A methionine on a surface loop stood out at this site on the glucose transporter subunit IIA (PTS system) of Clostridioides, and the starting nanobody gathered several side chains around it. Computation alone supplied the structures and decided whether each change helped, hurt or left binding as it was; nothing was measured.

Target sequence: MFKKLFSKNKNEEVKSNYIKGILQSPLTGKVLSITDVPDDAFSSKMLGDGIAIEPQEGVVSSPVDGEVIQVFLPSKHAICIKSEDGLEILIHIGLDTVKMNGDGFEVLVNAGDKVYCGQKLIRFNLEKIKKSVKSVITPIVITNSYDIDRVEILRTGDICIGEDLMKVYK

Starting nanobody: QVQLQESGGGLVQAGGSLRLSCAASGNVSEILVNGWYRQAPGKEREFVAGIKGDGTRYADSVKGRFTISRDNAKNTVYLQMNSLKPEDTAVYYCAAINRNSVQLYWGQGTQVTVSS

Co-folded model of the target and the binder:
Amino acid sequence: MFKKLFSKNKNEEVKSNYIKGILQSPLTGKVLSITDVPDDAFSSKMLGDGIAIEPQEGVVSSPVDGEVIQVFLPSKHAICIKSEDGLEILIHIGLDTVKMNGDGFEVLVNAGDKVYCGQKLIRFNLEKIKKSVKSVITPIVITNSYDIDRVEILRTGDICIGEDLMKVYK
Amino acid sequence: QVQLQESGGGLVQAGGSLRLSCAASGNVSEILVNGWYRQAPGKEREFVAGIKGDGTRYADSVKGRFTISRDNAKNTVYLQMNSLKPEDTAVYYCAAINRNSVQLYWGQGTQVTVSS
């Protein structure tokens, strides 16, 4: 949830609730184990450790304070964020959604943009995705997991944007 | 597109060693992650090892026995398999993930058989 910060202290107008190593949910939906994703690139953890969400709403928000390192174009189906503490996070909306060629996706940020935890990144048409591909399951993967010790899942079942989702241990 | 071709499989005695190679061709600059998977008869395909940049990752069942490496000049990824056990018997598949589409590519597979 975005809060307007009224600050006279030099140049800061944004309040952040990001706690280093704790990723907030970028989606509202149902939490799934990454190993239950029906796509071997994600379920094998070859891309890295993580979690998945079956979305109930068509909004992706930033799970951290950080910077956009990649927006996947022209497909707009995925985004990669680097957190202030160095985590590289891939959010991949649905499976095989690259073949939708951007149809049903609206990207709200550009590569190089600073982002804050809870900032909206991508809007997507959930109903269109359901009609176009076989799965809306959305992996959230730490792509530099080779540099971390483990990931602890903080929530099972239903989750809303902004709730604590997982903790990354170095 | 990226094409992957495995080689180096065969029959080996338990305790022995084998080195698999995976040659990549096509748009190889687009490869984000290289990896090895295996599938034993009647089992689901399982992750064995992965390499991304300088980082490597291994399944627990092979940690300490298998080593993944990459020769960038040859666009070839290797899997050195030491201290082989009968349970390592499987078809071994080379895999790669495309950096731009996050699409997974597979090789044809190479059979490894470890006899007791």
């Amino acid at each position: 949830m975005f809060k307007k910060l009224f600050s006279k202290n030099k140049n800061e107008e944004v309040k952040s609730n990001y706690i280093k190593g704790i990723l907030q949910s970028p989606l509202t939906g149902k939490v799934l184990s990454i190993t239950d994703v029906p796509d071997d690139a994600f379920s094998s953890k070859m891309l890295g450790d993580g979690i998945a969400i079956e979305p109930q709403e068509g909004v992706v928000s930033s799970p951290v304070d950080g910077e956009v390192i990649q927006v996947f174009l022209p497909s707009k189906h995925a985004i990669c964020i680097k957190s202030e503490d160095g985590l590289e996070i891939l959010i991949h909306i649905g499976l095989d959604t690259v073949k939708m060629n951007g149809d049903g996706f609206e990207v709200l940020v550009n590569a190089g943009d600073k982002v804050y935890c809870g900032q909206k990144l991508i809007r997507f048409n959930l109903e269109k995705i359901k009609k176009s591909v076989k799965s809306v399951i959305t992996p959230i993967v730490i792509t530099n997991s080779y540099d971390i010790d483990r990931v602890e899942i903080l929530r099972t079942g239903d989750i809303c944007i902004g709730e604590d989702l997982m903790k990354v241990y170095k | 597109q990226v094409q992957l071709q495995e080689s180096g499989g065969g029959l080996v005695q338990a305790g022995g060693s084998l080195r698999l190679s995976c040659a990549a061709s096509g748009n190889v600059s687009e490869i984000l992650v290289n990896g090895w998977y295996r599938q034993a008869p009647g089992k689901e395909r399982e992750f064995v090892a992965g390499i991304k940049g300088d980082g490597t990752r291994y399944a627990d069942s092979v940690k300490g026995r298998f080593t993944i490496s990459r020769d960038n000049a040859k666009n070839t990824v290797y899997l050195q398999m030491n201290s082989l056990k009968p349970e390592d018997t499987a078809v071994y598949y080379c895999a790669a993930i495309n950096r731009n589409s996050v699409q997974l590519y597979w090789g044809q597979g190479t059979q490894v058989t470890v006899s007791s």

Numbering ran sequentially along each chain, without an antibody scheme. The methionine was target M46, contacted by the binder's V33, Y37, F47, A95 and I97. Each design was built on, and compared with, the best so far, called the template.

The first design combined G35A in CDR1 with A95T and N100D in CDR3, and predicted binding was weaker. Binder A35 moved into firmer contact with target M46, but T95 gave up most of the alanine's contact with that residue, and D100 only grazed target F72 and H77. A polar threonine may have suited the methionine poorly, though the substitutions were not separated.

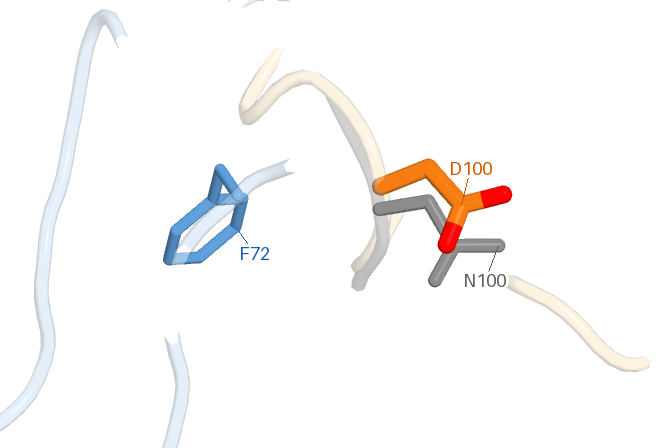
N100D near target F72, with the old side chain in gray, the new one in orange and target residues in blue. The close-ups each come from a single predicted structure, whose polar contacts are dashed; the text counts only contacts that most of the models share.

K52I, in CDR2, was predicted to be harmful. The lysine had hydrogen-bonded to the backbone of target T143 and rested against Y146. Isoleucine has no side-chain donor to replace that bond, a plausible cause, but the model could not place this variant reliably.

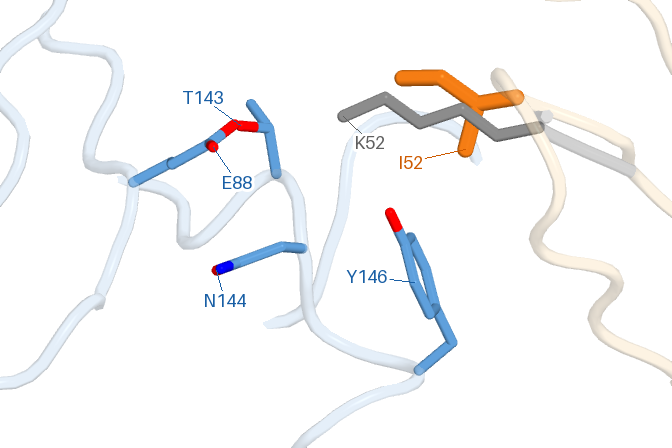
K52I with target E88, T143, N144 and Y146.

With G50R and R57E, both in CDR2, the modelled interface deteriorated. Binder R50 gained a hydrogen bond to the target M46 backbone, and E57 one to target S145. However, the original R57 contacts with target K45 and Y146 disappeared, as did the packing of binder F47 on M46. The new bonds apparently did not repay those losses.

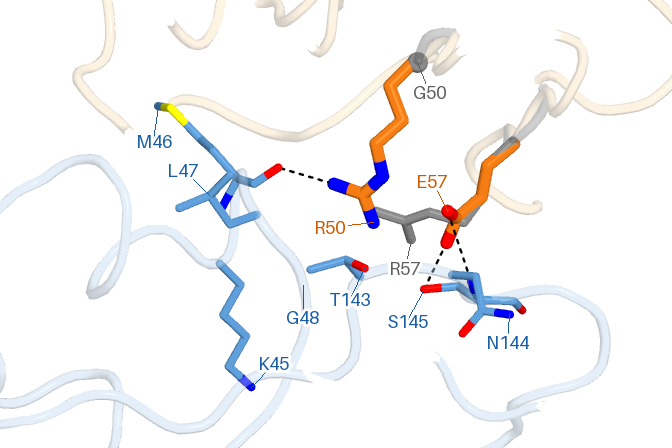
R57E and G50R, with the old binder laid onto the new pose, near target K45, M46 and S145.

L32F in CDR1, together with V102F and L104M in CDR3, made predicted binding stronger. Binder F32 settled against target L47, which the leucine had only brushed. F102 kept the valine's contacts with target F72 and H92 and traded F42 for L47 and L90, while M104 added target M46 to its contacts with D40 and A41. Fuller coverage of a largely hydrophobic surface was the likely benefit, and all three substitutions entered the template.

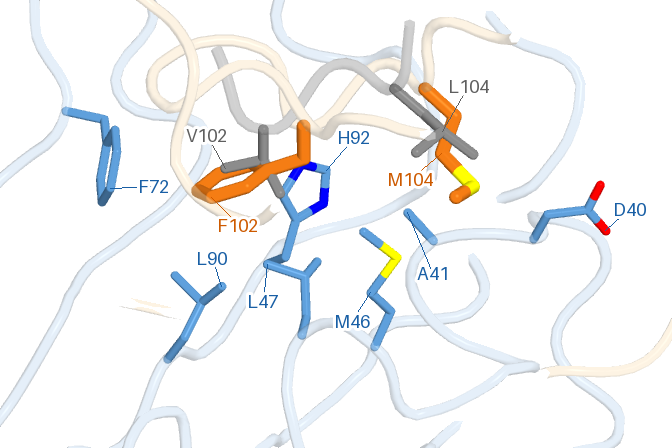
V102F and L104M with target D40, A41, M46, L47, F72, L90 and H92.

The next design carried K52I, N100Y and F102V, and the modelled interface deteriorated sharply. Binder I52 lost the hydrogen bond to target T143, and V102 lost the ring's contacts with target F72 and L90. Y100 stayed as peripheral as the asparagine, offering little in return.

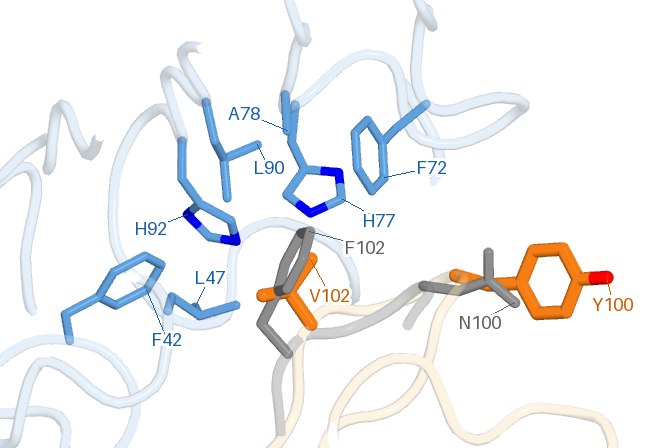
F102V and N100Y with target F42, L47, F72, H77, L90 and H92.

G55W, alone in CDR2, was predicted to be helpful. Glycine had scarcely reached target Y146, whereas tryptophan lay against it, and binder Y37 gained a hydrogen bond to the target D40 backbone. The broad indole probably buried tyrosine surface that glycine could not cover. W55 was carried forward.

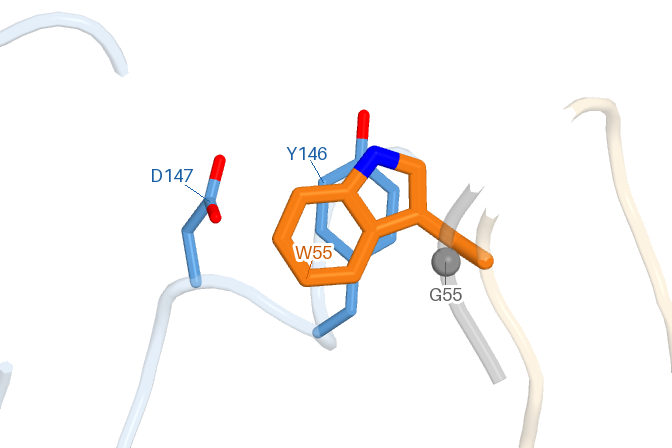
G55W beside target Y146 and D147.

Predicted binding became stronger with K52R and D54A in CDR2. Arginine kept the lysine's hydrogen bond to the target T143 backbone, neither residue at binder position 54 held a steady contact, and binder Q103 newly met target V98. These small contact changes did not clearly explain the gain. The pair joined the template.

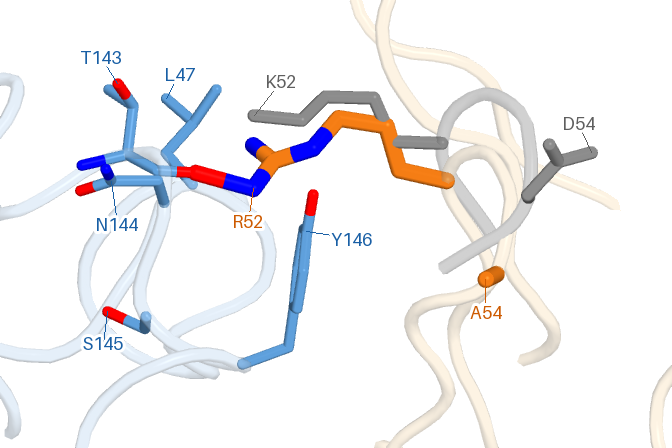
K52R and D54A near target L47, T143, N144, S145 and Y146.

N100Y with F102V was predicted to be very harmful. Binder Y100 merely skimmed target Q70 and F72, while V102 touched F42 but no longer reached L90. The lysine substitution was absent this time, so these CDR3 changes were damaging enough without it.

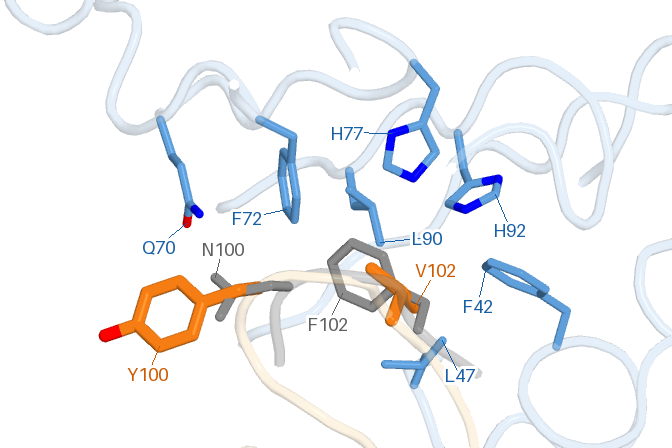
F102V and N100Y with target F42, L47, Q70, F72, L90 and H92.

After I97F and S101Q in CDR3, predicted binding was much weaker. Binder F97 kept target A41 and L47 but lost M46, and Q101 lost the serine's contact with target V98. Nearby, binder F102 came away from target L47 and M104 from D40, suggesting a disturbance across the loop.

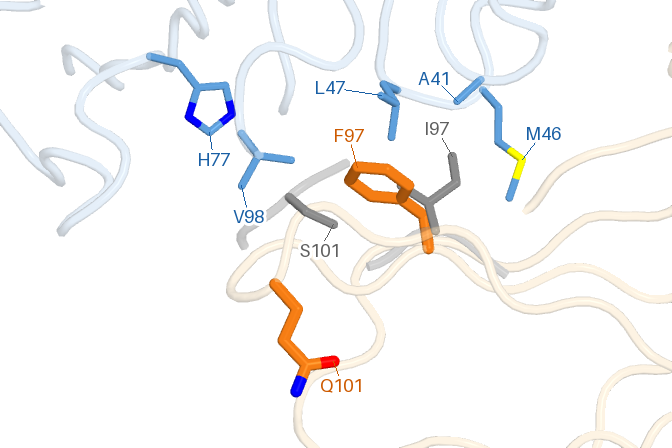
I97F and S101Q with target A41, M46, L47, H77 and V98.

Reverting three positions through F32L, W55G and F102V made the modelled interface deteriorate greatly. Binder L32 loosened from target L47, G55 gave up the packing on target M46 and Y146, and V102 lost L47. A new salt bridge between binder R52 and target E88 did not rescue a design that had shed so much aromatic surface.

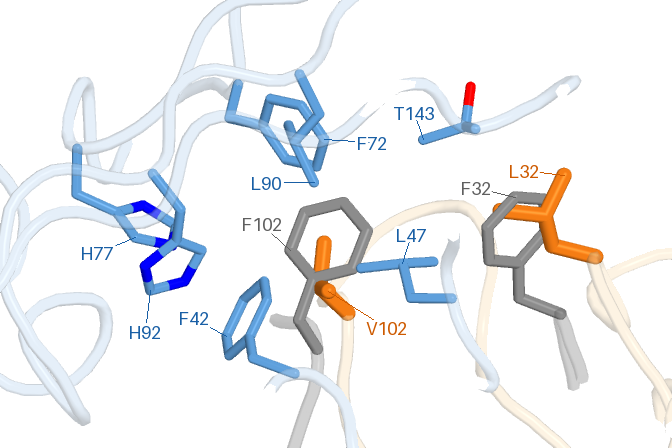
F102V and F32L with target F42, L47, F72, L90, H92 and T143.

I97F by itself was predicted to be very harmful. Again the contact with target M46 vanished, binder F102 left target L47, and binder M104 left target D40. The ring seemed too bulky or wrongly shaped for the isoleucine's space, so it unsettled its neighbors even without S101Q.

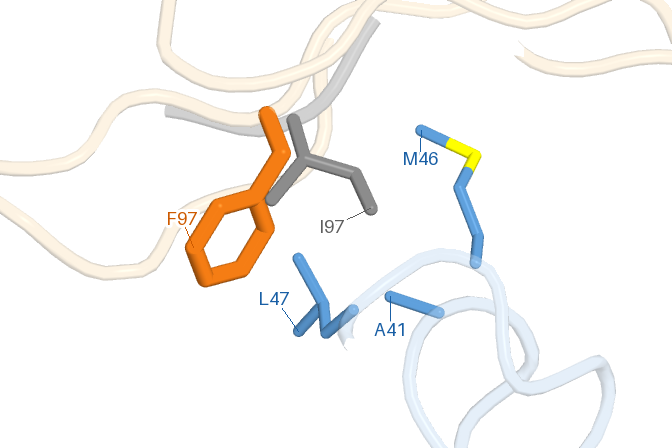
I97F among target A41, M46 and L47.

The modelled interface improved with V33T in CDR1. Threonine preserved the valine's packing on target M46 and added a hydrogen bond to its backbone. Binder R52 also gained bonds to the backbone of target M46 and L47, and binder F32 reached target T143, although Y37 and Q103 of the binder lost their recently gained contacts. A hydroxyl on a valine-sized side chain appeared to satisfy the loop's backbone without crowding it. T33 became part of the template.

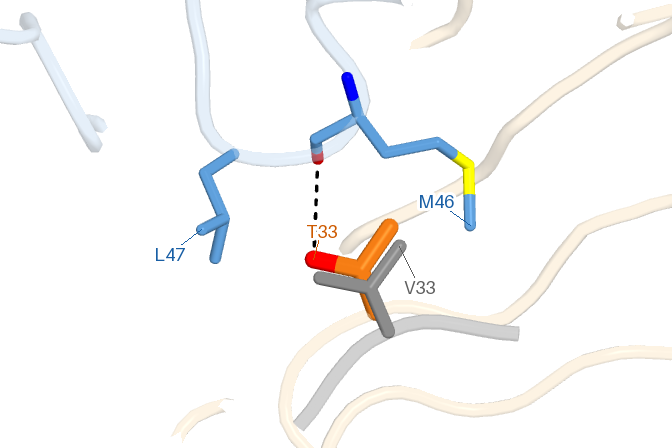
V33T beside target M46 and L47.

Tested alone, F102V left predicted binding far weaker. Valine still contacted target L47, F72 and H92 but fell short of L90, and binder T33 lost its hydrogen bond to target M46. This isolated the value of the phenylalanine, which probably filled the patch more completely.

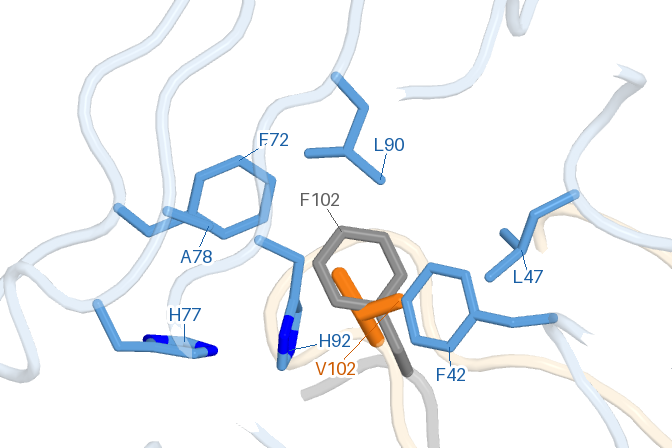
F102V with target F42, L47, F72, L90 and H92.

R52W in CDR2 caused a large deterioration of the modelled interface. Arginine had hydrogen-bonded to the backbone of target M46, L47, T143 and N144, tying two loops together. Tryptophan kept only the packing on T143, and binder A54 and W55 lost their backbone bonds to target S145. Together with the isoleucine result, this suggested that the position needed a long, flexible, positively charged donor.

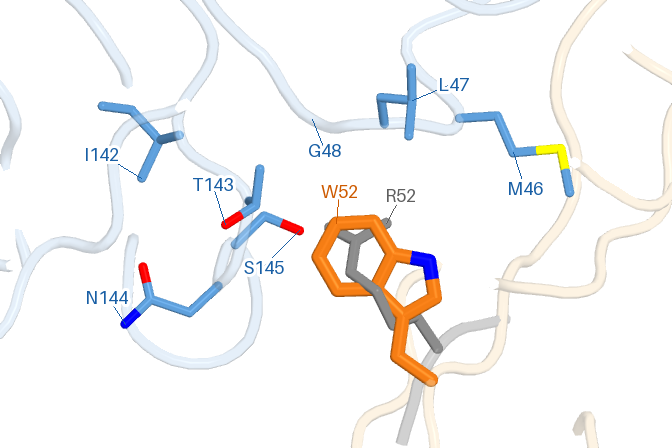
R52W with target M46, L47, T143, N144 and S145.

M104Y in CDR3 was predicted to be harmless, with no real gain. Tyrosine kept the methionine's contacts with target D40 and A41 and added hydrogen bonds to their backbone, while binder Y37 lost its packing on target S44. The changes may have cancelled out, and the template retained M104.

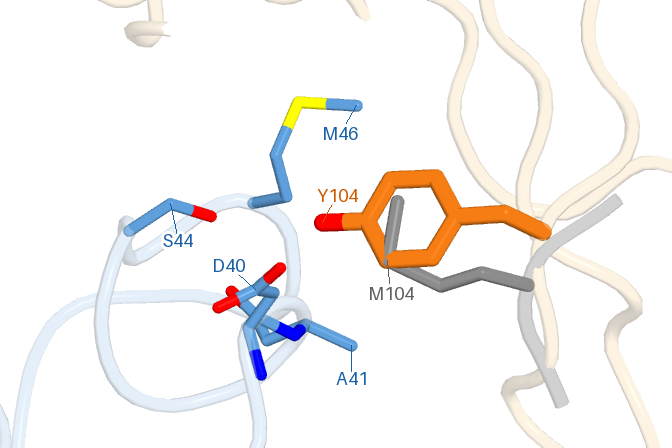
M104Y near target D40, A41, S44 and M46.

Predicted binding was much weaker for the combination of G53R and W55S in CDR2 with I97L in CDR3. The pose shifted, and binder R53 found no stable partner. S55 kept target Y146 but lost the tryptophan's contacts with M46 and S145, whereas L97 retained the isoleucine's partners. Losing the indole was a reasonable suspect, but the blame could not be assigned to one substitution.

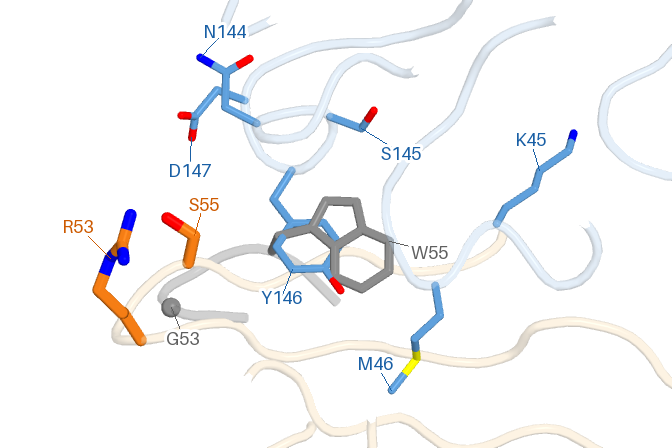
W55S and G53R near target M46, S145, Y146 and D147.

Another design brought together F32T in CDR1, R57V in CDR2 and N100S in CDR3, and the modelled interface deteriorated. Binder T32 lost hold of target L47 and T143. V57 removed a positive charge near target K45 and touched M46, but forfeited the arginine's hydrogen bond to the target S44 backbone. S100 remained marginal, and binder T33 and Y37 lost their bonds to target M46 and S44, respectively. Any relief of charge repulsion was apparently outweighed.

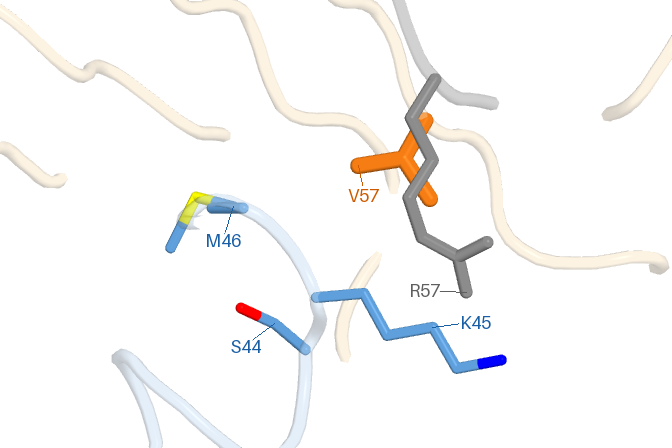
R57V with target S44, K45 and M46.

T33L in CDR1, W55R in CDR2 and F102W in CDR3 were together predicted to be highly harmful. They removed the hydroxyl bonded to target M46, replaced the indole on target Y146 and enlarged the ring beside target L90. No dependable pose emerged, so new contacts could not explain the result.

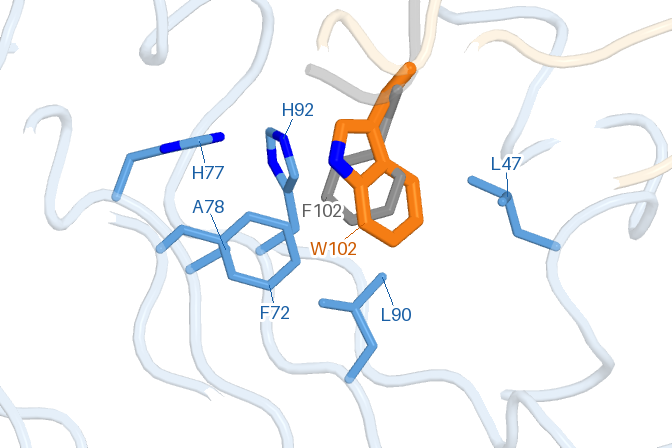
F102W with target L47, F72, H77, L90 and H92.

The best design overall carried L32F, V33T, K52R, D54A, G55W, V102F and L104M. Its interface was modelled with confidence, and its predicted binding was much stronger than at the start.

Final nanobody: QVQLQESGGGLVQAGGSLRLSCAASGNVSEIFTNGWYRQAPGKEREFVAGIRGAWTRYADSVKGRFTISRDNAKNTVYLQMNSLKPEDTAVYYCAAINRNSFQMYWGQGTQVTVSS

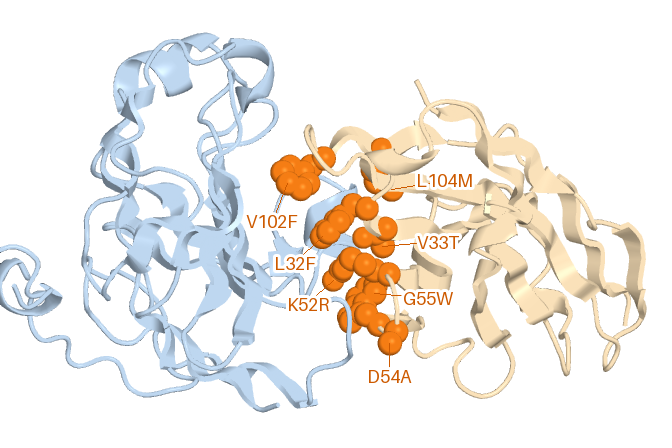
The final complex, with the target in pale blue, the binder in pale orange and side chains that differ from the start as orange spheres.

Overall, the predictions favored a binder that surrounded target M46 and L47 with fitted hydrophobic side chains while hydrogen-bonding to the neighboring backbone. On the binder, the best-supported choices were phenylalanine at 102 for the target's L47, F72, L90 and H92 patch, tryptophan at 55 against target Y146, threonine at 33 and isoleucine at 97 beside target M46, and arginine at 52 bridging to target T143 and N144. Binder F32 and R57 also looked useful, though they were changed only in combinations. The framework contributed Y37 and F47 around target S44 and M46, plus a salt bridge from binder R45 to target D40. Binder position 104 accepted methionine or tyrosine, while 100 stayed peripheral. The changes to avoid, according to the models, were shrinking 102 to valine, putting phenylalanine at 97 and replacing the basic side chain at 52 with a hydrophobic one.